The target is a DUF306 domain-containing protein from Algibacter, possibly a single domain of it.

Target sequence: MKILSTLLFAMLVITSCGNKPNAEKLSGEFHIISLDQNSELPKNLTITFDAETKKISGFSGCNNFFGSFTVTDGVLQFGQMGSTRKMCAGDANKIETEMLQMLSKVNTFSFENDTLNLKVDDAILLKAKK

Starting nanobody, numbered sequentially along the chain: DVQLVESGGGLVQAGGSLRVSCAASGRTSDLIGMGWFRQAPGKEREFVAAIFWSDGSTYYADSVKGRFTISRDSAKNTVYLQMNSLKPEDTAVYYCAATSNQFVFYFNDEDFMQYWGQGTQVTVSS

Modelled complex:
Amino acid sequence: MKILSTLLFAMLVITSCGNKPNAEKLSGEFHIISLDQNSELPKNLTITFDAETKKISGFSGCNNFFGSFTVTDGVLQFGQMGSTRKMCAGDANKIETEMLQMLSKVNTFSFENDTLNLKVDDAILLKAKK
Amino acid sequence: DVQLVESGGGLVQAGGSLRVSCAASGRTSDLIGMGWFRQAPGKEREFVAAIFWSDGSTYYADSVKGRFTISRDSAKNTVYLQMNSLKPEDTAVYYCAATSNQFVFYFNDEDFMQYWGQGTQVTVSS
Repeated sequence: MKILSTLLFAMLVITSCGNKPNAEKLSGEFHIISLDQNSELPKNLTITFDAETKKISGFSGCNNFFGSFTVTDGVLQFGQMGSTRKMCAGDANKIETEMLQMLSKVNTFSFENDTLNLKVDDAILLKAKK
Repeated sequence: DVQLVESGGGLVQAGGSLRVSCAASGRTSDLIGMGWFRQAPGKEREFVAAIFWSDGSTYYADSVKGRFTISRDSAKNTVYLQMNSLKPEDTAVYYCAATSNQFVFYFNDEDFMQYWGQGTQVTVSS
């Protein structure tokens, strides 16, 4: 009985060793592999983090975008962004709108191996890999 | 509920300089950026320069890059366009434009701009 309670306590301690968000890994160029649950994306969707300046830049499918981010106690927030506005064929402008809208909602992140998850609370909005 | 008033236009010889300004008044607290567009006779209105409120970043059309400088006086809600090395092809009506309440500032898209001034004429003589 006491041994079982001690094992449950140790197992709880072991299971609490979850990965904490590692803000220094928010650096460099990431390639978007999904928006929400959609993996059928145009090539070359990117977001690049500059950890020194806290600037971002990227390609959203039609236009380049630029902005900033903040990371405080695991809270990730993107600032307002600037972009050109050219029109592209197909769904490129729709995907651009969806990607930028999802970035506006992000409030945290996690890494699963080399996959960056950009999240609102527990919901993954966007996945990216280097 | 935002009013934009341009000033400083005029006649200048080629190679000269001119500074135009745009004062914003009204509900300016939600502005995300301001910029300049111009329209030469018989041409469509085109982007010239913009300044982003969030980080002060500036953007320029290729035709003016290196000659024009946009700047902001946030205390006065005023933007300036310093135009140097003026050419006859810079002759146009210059319009101040601004927008508010958006996550993305589409700085070169006139259809994105919510507020416009009445324009100020700049004429560059040969």

All structures here are predicted, and every effect on binding is computed from them rather than measured.

The first mutant makes four replacements in the binder's CDR3: Q to N at position 102, Y to E at 106, N to D at 108 and D to N at 109. The original residues contact the target's Q80 and its S83 to R85 stretch. Judged against the starting design, the set confers greatly diminished predicted binding. No reliable bound pose emerges, so no single replacement can be blamed.

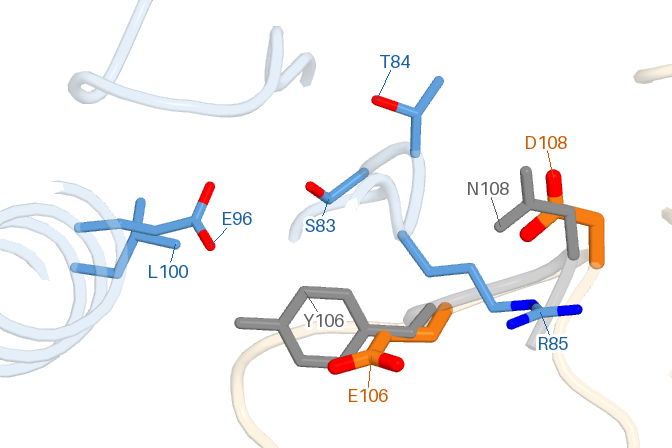
Y to E at 106 and N to D at 108 near the target's S83, T84 and R85, with old side chains gray, new ones orange and target residues blue. Only one of the repeated predictions is pictured each time, with dashes for its possible hydrogen bonds; a bond that most other predictions lack is treated as absent in the text.

The next mutant combines I to S at position 32, F to H at 52, Y to S at 106 and N to D at 108. I32 grazes the target's Q80, F52 lies against Q80 and M81, and the other two meet S83 to R85. The modelled result is a large loss in affinity, again without a trustworthy pose. Making three largely nonpolar side chains more polar may cost too much packing.

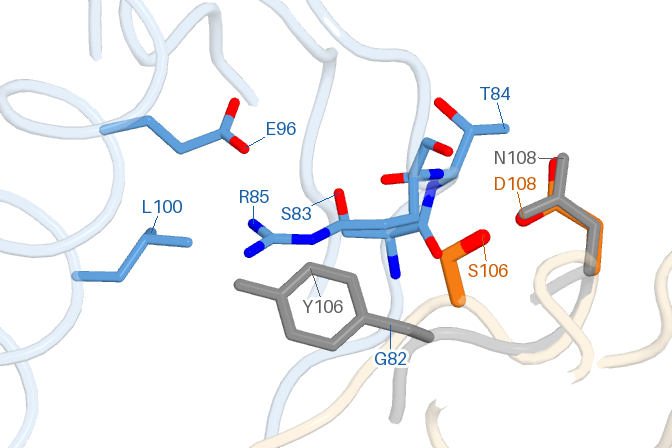
Y to S at 106 and N to D at 108, laid onto the earlier pose, near the target's S83, T84 and R85.

Now take F to S at position 103. This CDR3 phenylalanine packs against the target's F78, G79, Q80, M81 and S104, and forms a backbone hydrogen bond with M81. The replacement leaves the binder's predicted hold looser. The complex cannot be placed with confidence, but serine presumably covers little of the surface that the ring buries.

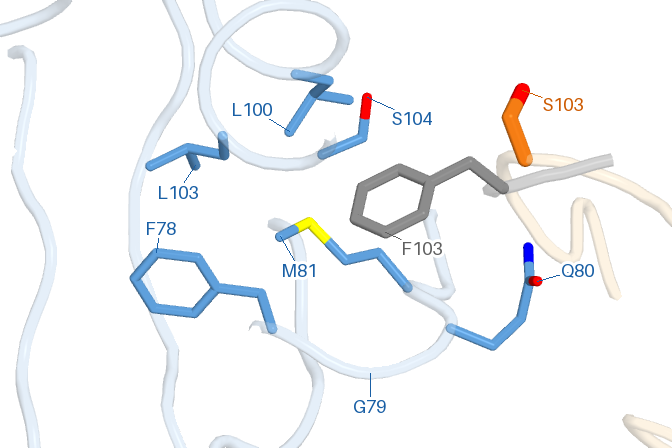
F to S at 103, with the target's F78 to M81, L100, L103 and S104.

Consider I to L at position 32, in CDR1, where isoleucine only brushes the target's Q80. It confers essentially no change in predicted binding. Leucine rests more fully on Q80, but this peripheral contact seems to add little, and isoleucine stays.

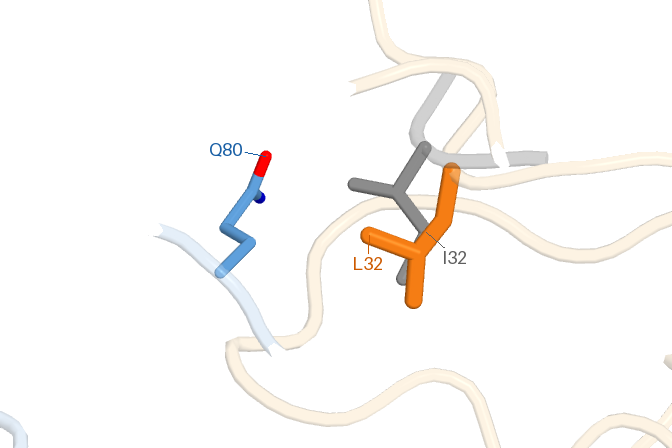
I to L at 32, beside the target's Q80.

Another mutant has F to L at position 103, where the ring lies between the target's F78 to M81 segment and S104. The computed outcome is a large loss in affinity, with no dependable pose. Leucine is hydrophobic too, so the site probably needs the ring's size and flat shape as well.

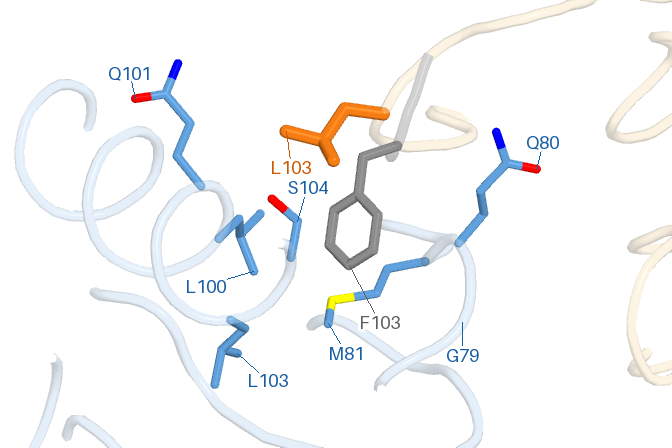
F to L at 103, with the target's G79, Q80, M81, L100, L103 and S104.

Next comes F to L at position 52, in CDR2, where phenylalanine contacts the target's Q80 and M81. This leaves the modelled hold much tighter, and the mutant becomes the best design so far. Leucine keeps the M81 contact, while the binder's I32 settles onto Q80, its S54 hydrogen-bonds to the Q80 backbone and its D55 packs on the target's S68. The smaller side chain likely lets its neighbours approach more closely.

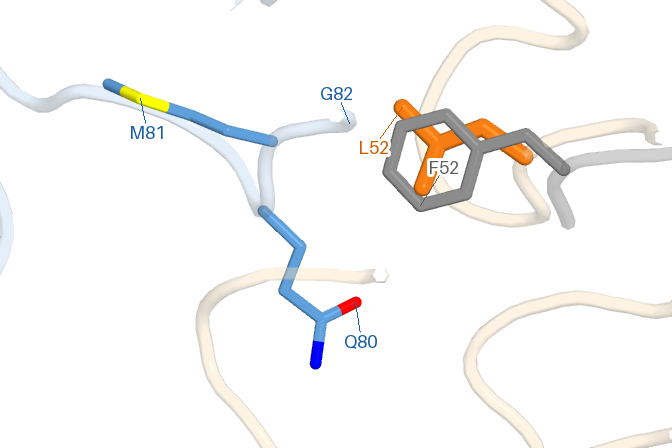
F to L at 52, beside the target's Q80, M81 and G82.

On that background comes D to E at position 109, where aspartate lies against the target's R85. Judged against the best design so far, it confers diminished predicted binding. Glutamate keeps the charge and the contact, and the binder's F112 also reaches R85, so the contacts do not explain the decline.

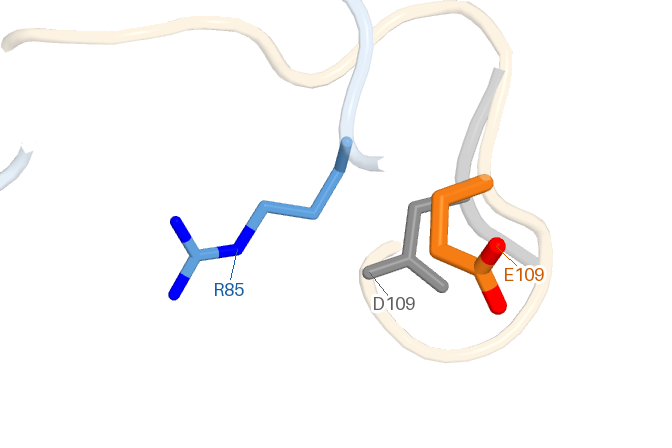
D to E at 109, beside the target's R85.

N to D at position 108 now appears alone. The asparagine packs on the target's T84 and hydrogen-bonds to the backbone of R85. The prediction is a gain in affinity, and the replacement is carried forward. Aspartate keeps both contacts, although the binder's D55 leaves the target's S68. A negative charge near the positive R85 plausibly helps. The first two mutants also carried this replacement, which shows how a combination can hide a useful change.

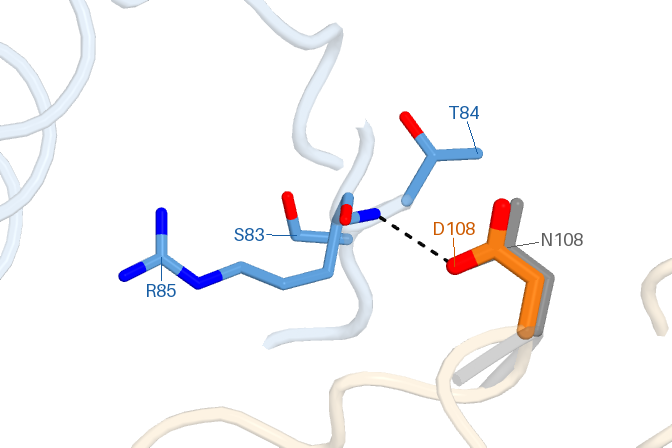
N to D at 108, beside the target's S83, T84 and R85.

The following mutant combines Y to S at position 59, T to Q at 99, Q to G at 102 and F to Y at 107. Y59 rests on the target's F66, T99 has no lasting contact, Q102 makes a hydrogen bond to Q80 involving the backbone, and F107 covers G82 to T84. Together they leave the predicted hold tighter, and all four enter the best design so far. S59 scarcely reaches F66, but the binder's Y107 and L52 now pack there, and L52 adds Q80. G102 keeps the hydrogen bond, and Q99 remains out of steady contact. Repacking around F66 may explain the gain, though no replacement can claim it alone.

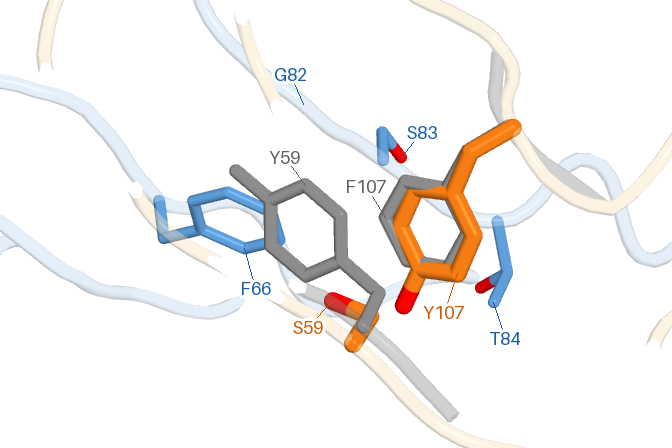
F to Y at 107 and Y to S at 59, with the target's F66, G82, S83 and T84.

Now consider I to V at position 32, S to K at 54, Y to M at 107 and D to N at 108. I32 and S54 engage the target's Q80, Y107 spans F66 and G82 to T84, and D108 meets T84 and R85. The set confers diminished modelled binding. V32 and N108 keep their contacts, but K54 loses the hydrogen bond and M107 gives up G82 and T84. These losses, with the removal of the charge at 108, probably outweigh a new salt bridge from the binder's D109 to R85.

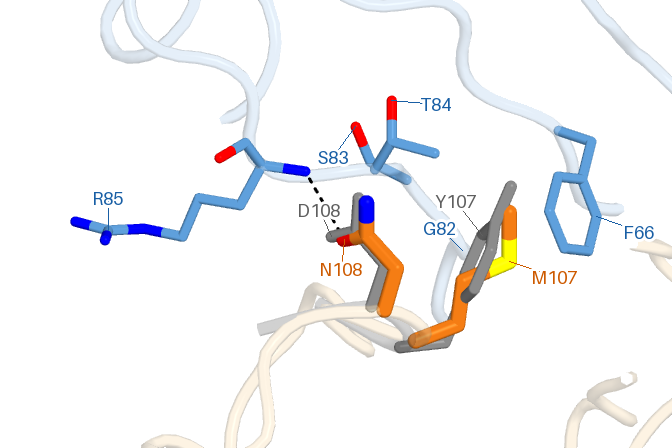
Y to M at 107 and D to N at 108, with the target's F66 and G82 to R85.

Take F to T at position 103, where the ring now contacts the target's L103 as well as F78 to M81 and S104. The computed result is a loss in affinity. Threonine retains only the backbone bond with M81 and the packing on S104, and the binder's S54 and G102 lose their hydrogen bonds to Q80. The ring seems both to fill this site and to steady the contacts around it.

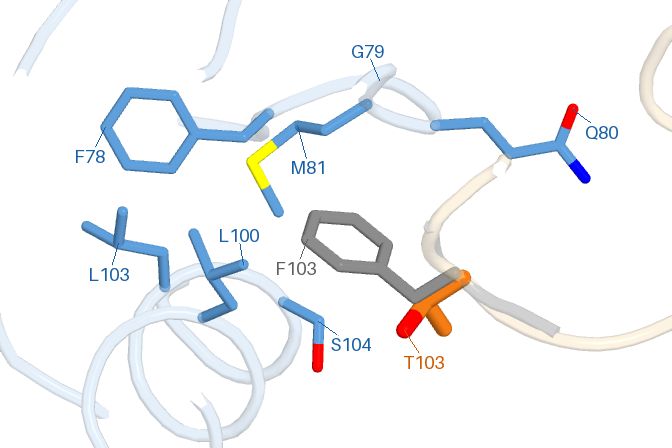
F to T at 103, with the target's F78 to M81, L100, L103 and S104.

Another combination is L to K at position 52, F to A at 103, V to T at 104 and Y to D at 107. The old residues cover the target's F66, F78 to T84 and the helix bearing L100. It leaves the predicted hold far looser, and no convincing pose is found. Shrinking one hydrophobic side chain and making three others polar or charged probably strips the interface of its core.

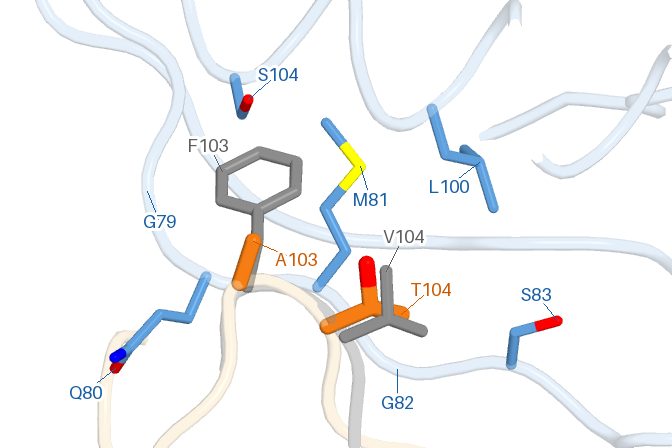
F to A at 103 and V to T at 104, laid onto the earlier pose, near the target's G79 to S83, L100 and S104.

Next is S to D at position 59, where serine just skims the target's F66. It confers no appreciable change in predicted binding, and serine stays. Aspartate lightly touches F66 and T84, while the binder's D55 loses its salt bridge with the target's K55. Neither that bridge nor this edge position appears decisive.

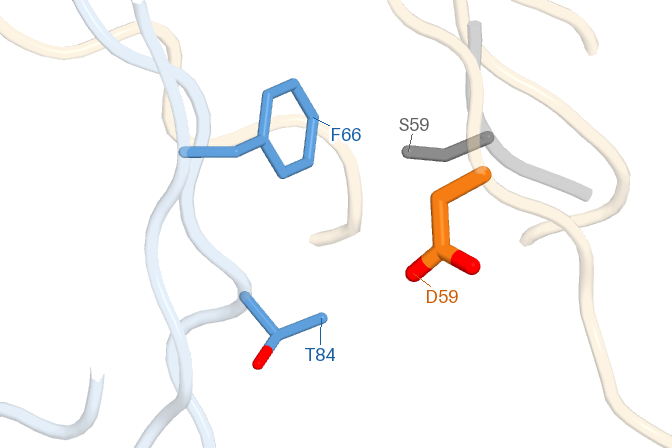
S to D at 59, near the target's F66 and T84.

Consider V to R at position 104, where valine sits against the target's helical L100. The model gives a large loss in affinity. Arginine keeps L100, reaches M81, hydrogen-bonds to S83 and forms a salt bridge with E96. However, the binder's F103 loses the target's F78 and G79, and its S54 loses the bond to Q80. The long side chain likely displaces the neighbouring ring, at a cost the new polar contacts cannot repay.

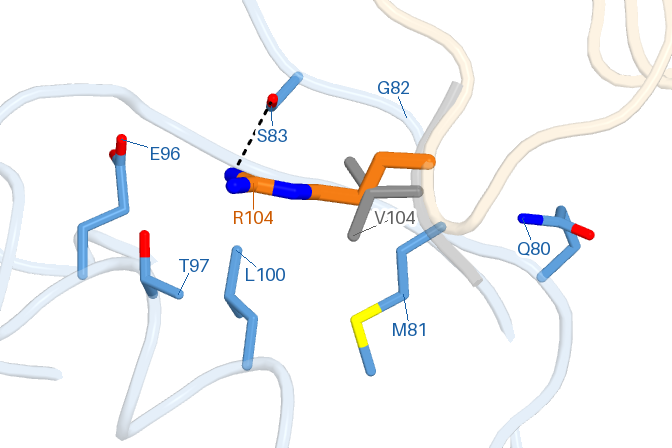
V to R at 104, with the target's Q80 to S83, E96, T97 and L100.

A further mutant has S to Y at position 59, V to L at 104, F to L at 105 and Y to F at 107. S59 and Y107 lie by the target's F66, V104 touches L100, and F105 pairs its backbone with M81 and S83. The set leaves the modelled hold much looser. L105 and F107 preserve the old contacts, L104 adds M81, and Y59 packs on F66 and G82. Meanwhile the binder's L52 loses F66 and its S54 loses the Q80 bond. Crowding at 59 or 104 is plausible, but the effects cannot be separated.

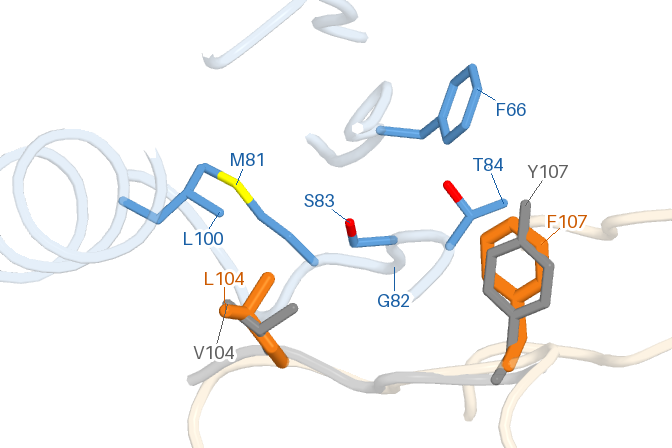
Y to F at 107 and V to L at 104, with the target's F66, M81 to T84 and L100.

The best design overall carries F to L at position 52, Y to S at 59, T to Q at 99, Q to G at 102, F to Y at 107 and N to D at 108. It has a confidently modelled interface and is predicted to bind far better than the starting nanobody.

Final sequence: DVQLVESGGGLVQAGGSLRVSCAASGRTSDLIGMGWFRQAPGKEREFVAAILWSDGSTSYADSVKGRFTISRDSAKNTVYLQMNSLKPEDTAVYYCAAQSNGFVFYYDDEDFMQYWGQGTQVTVSS

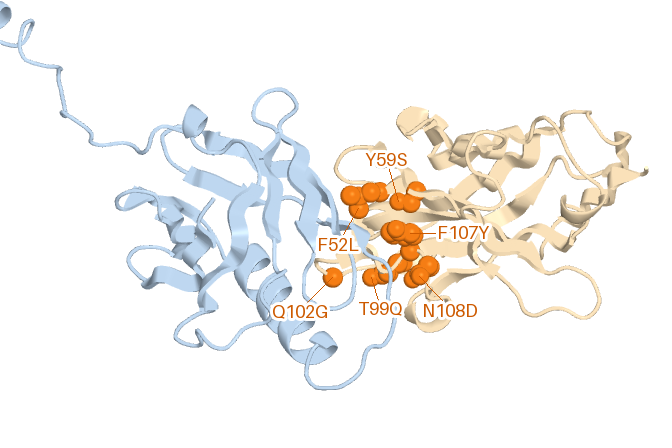
The final complex, with the target pale blue, the binder pale orange and side chains that differ from the start as orange spheres.

The predictions favor a CDR3 that runs along the target's Q80 to R85, with binder positions 103, 105 and 107 pairing backbone to backbone with M81 and S83. On the binder, they favor phenylalanine at 103, a compact valine at 104 and an aromatic ring at 107, where tyrosine spans the target's F66 and G82 to T84. Aspartate is preferred to asparagine at 108 and to glutamate at 109, both beside the target's R85. In CDR2, they favor leucine over phenylalanine at 52, apparently leaving room for S54 to bond to the target's Q80. Binder positions 32 and 59 tolerate some change. The predictions argue against smaller side chains at 103, arginine at 104, and trading hydrophobic packing for polar groups at several positions at once.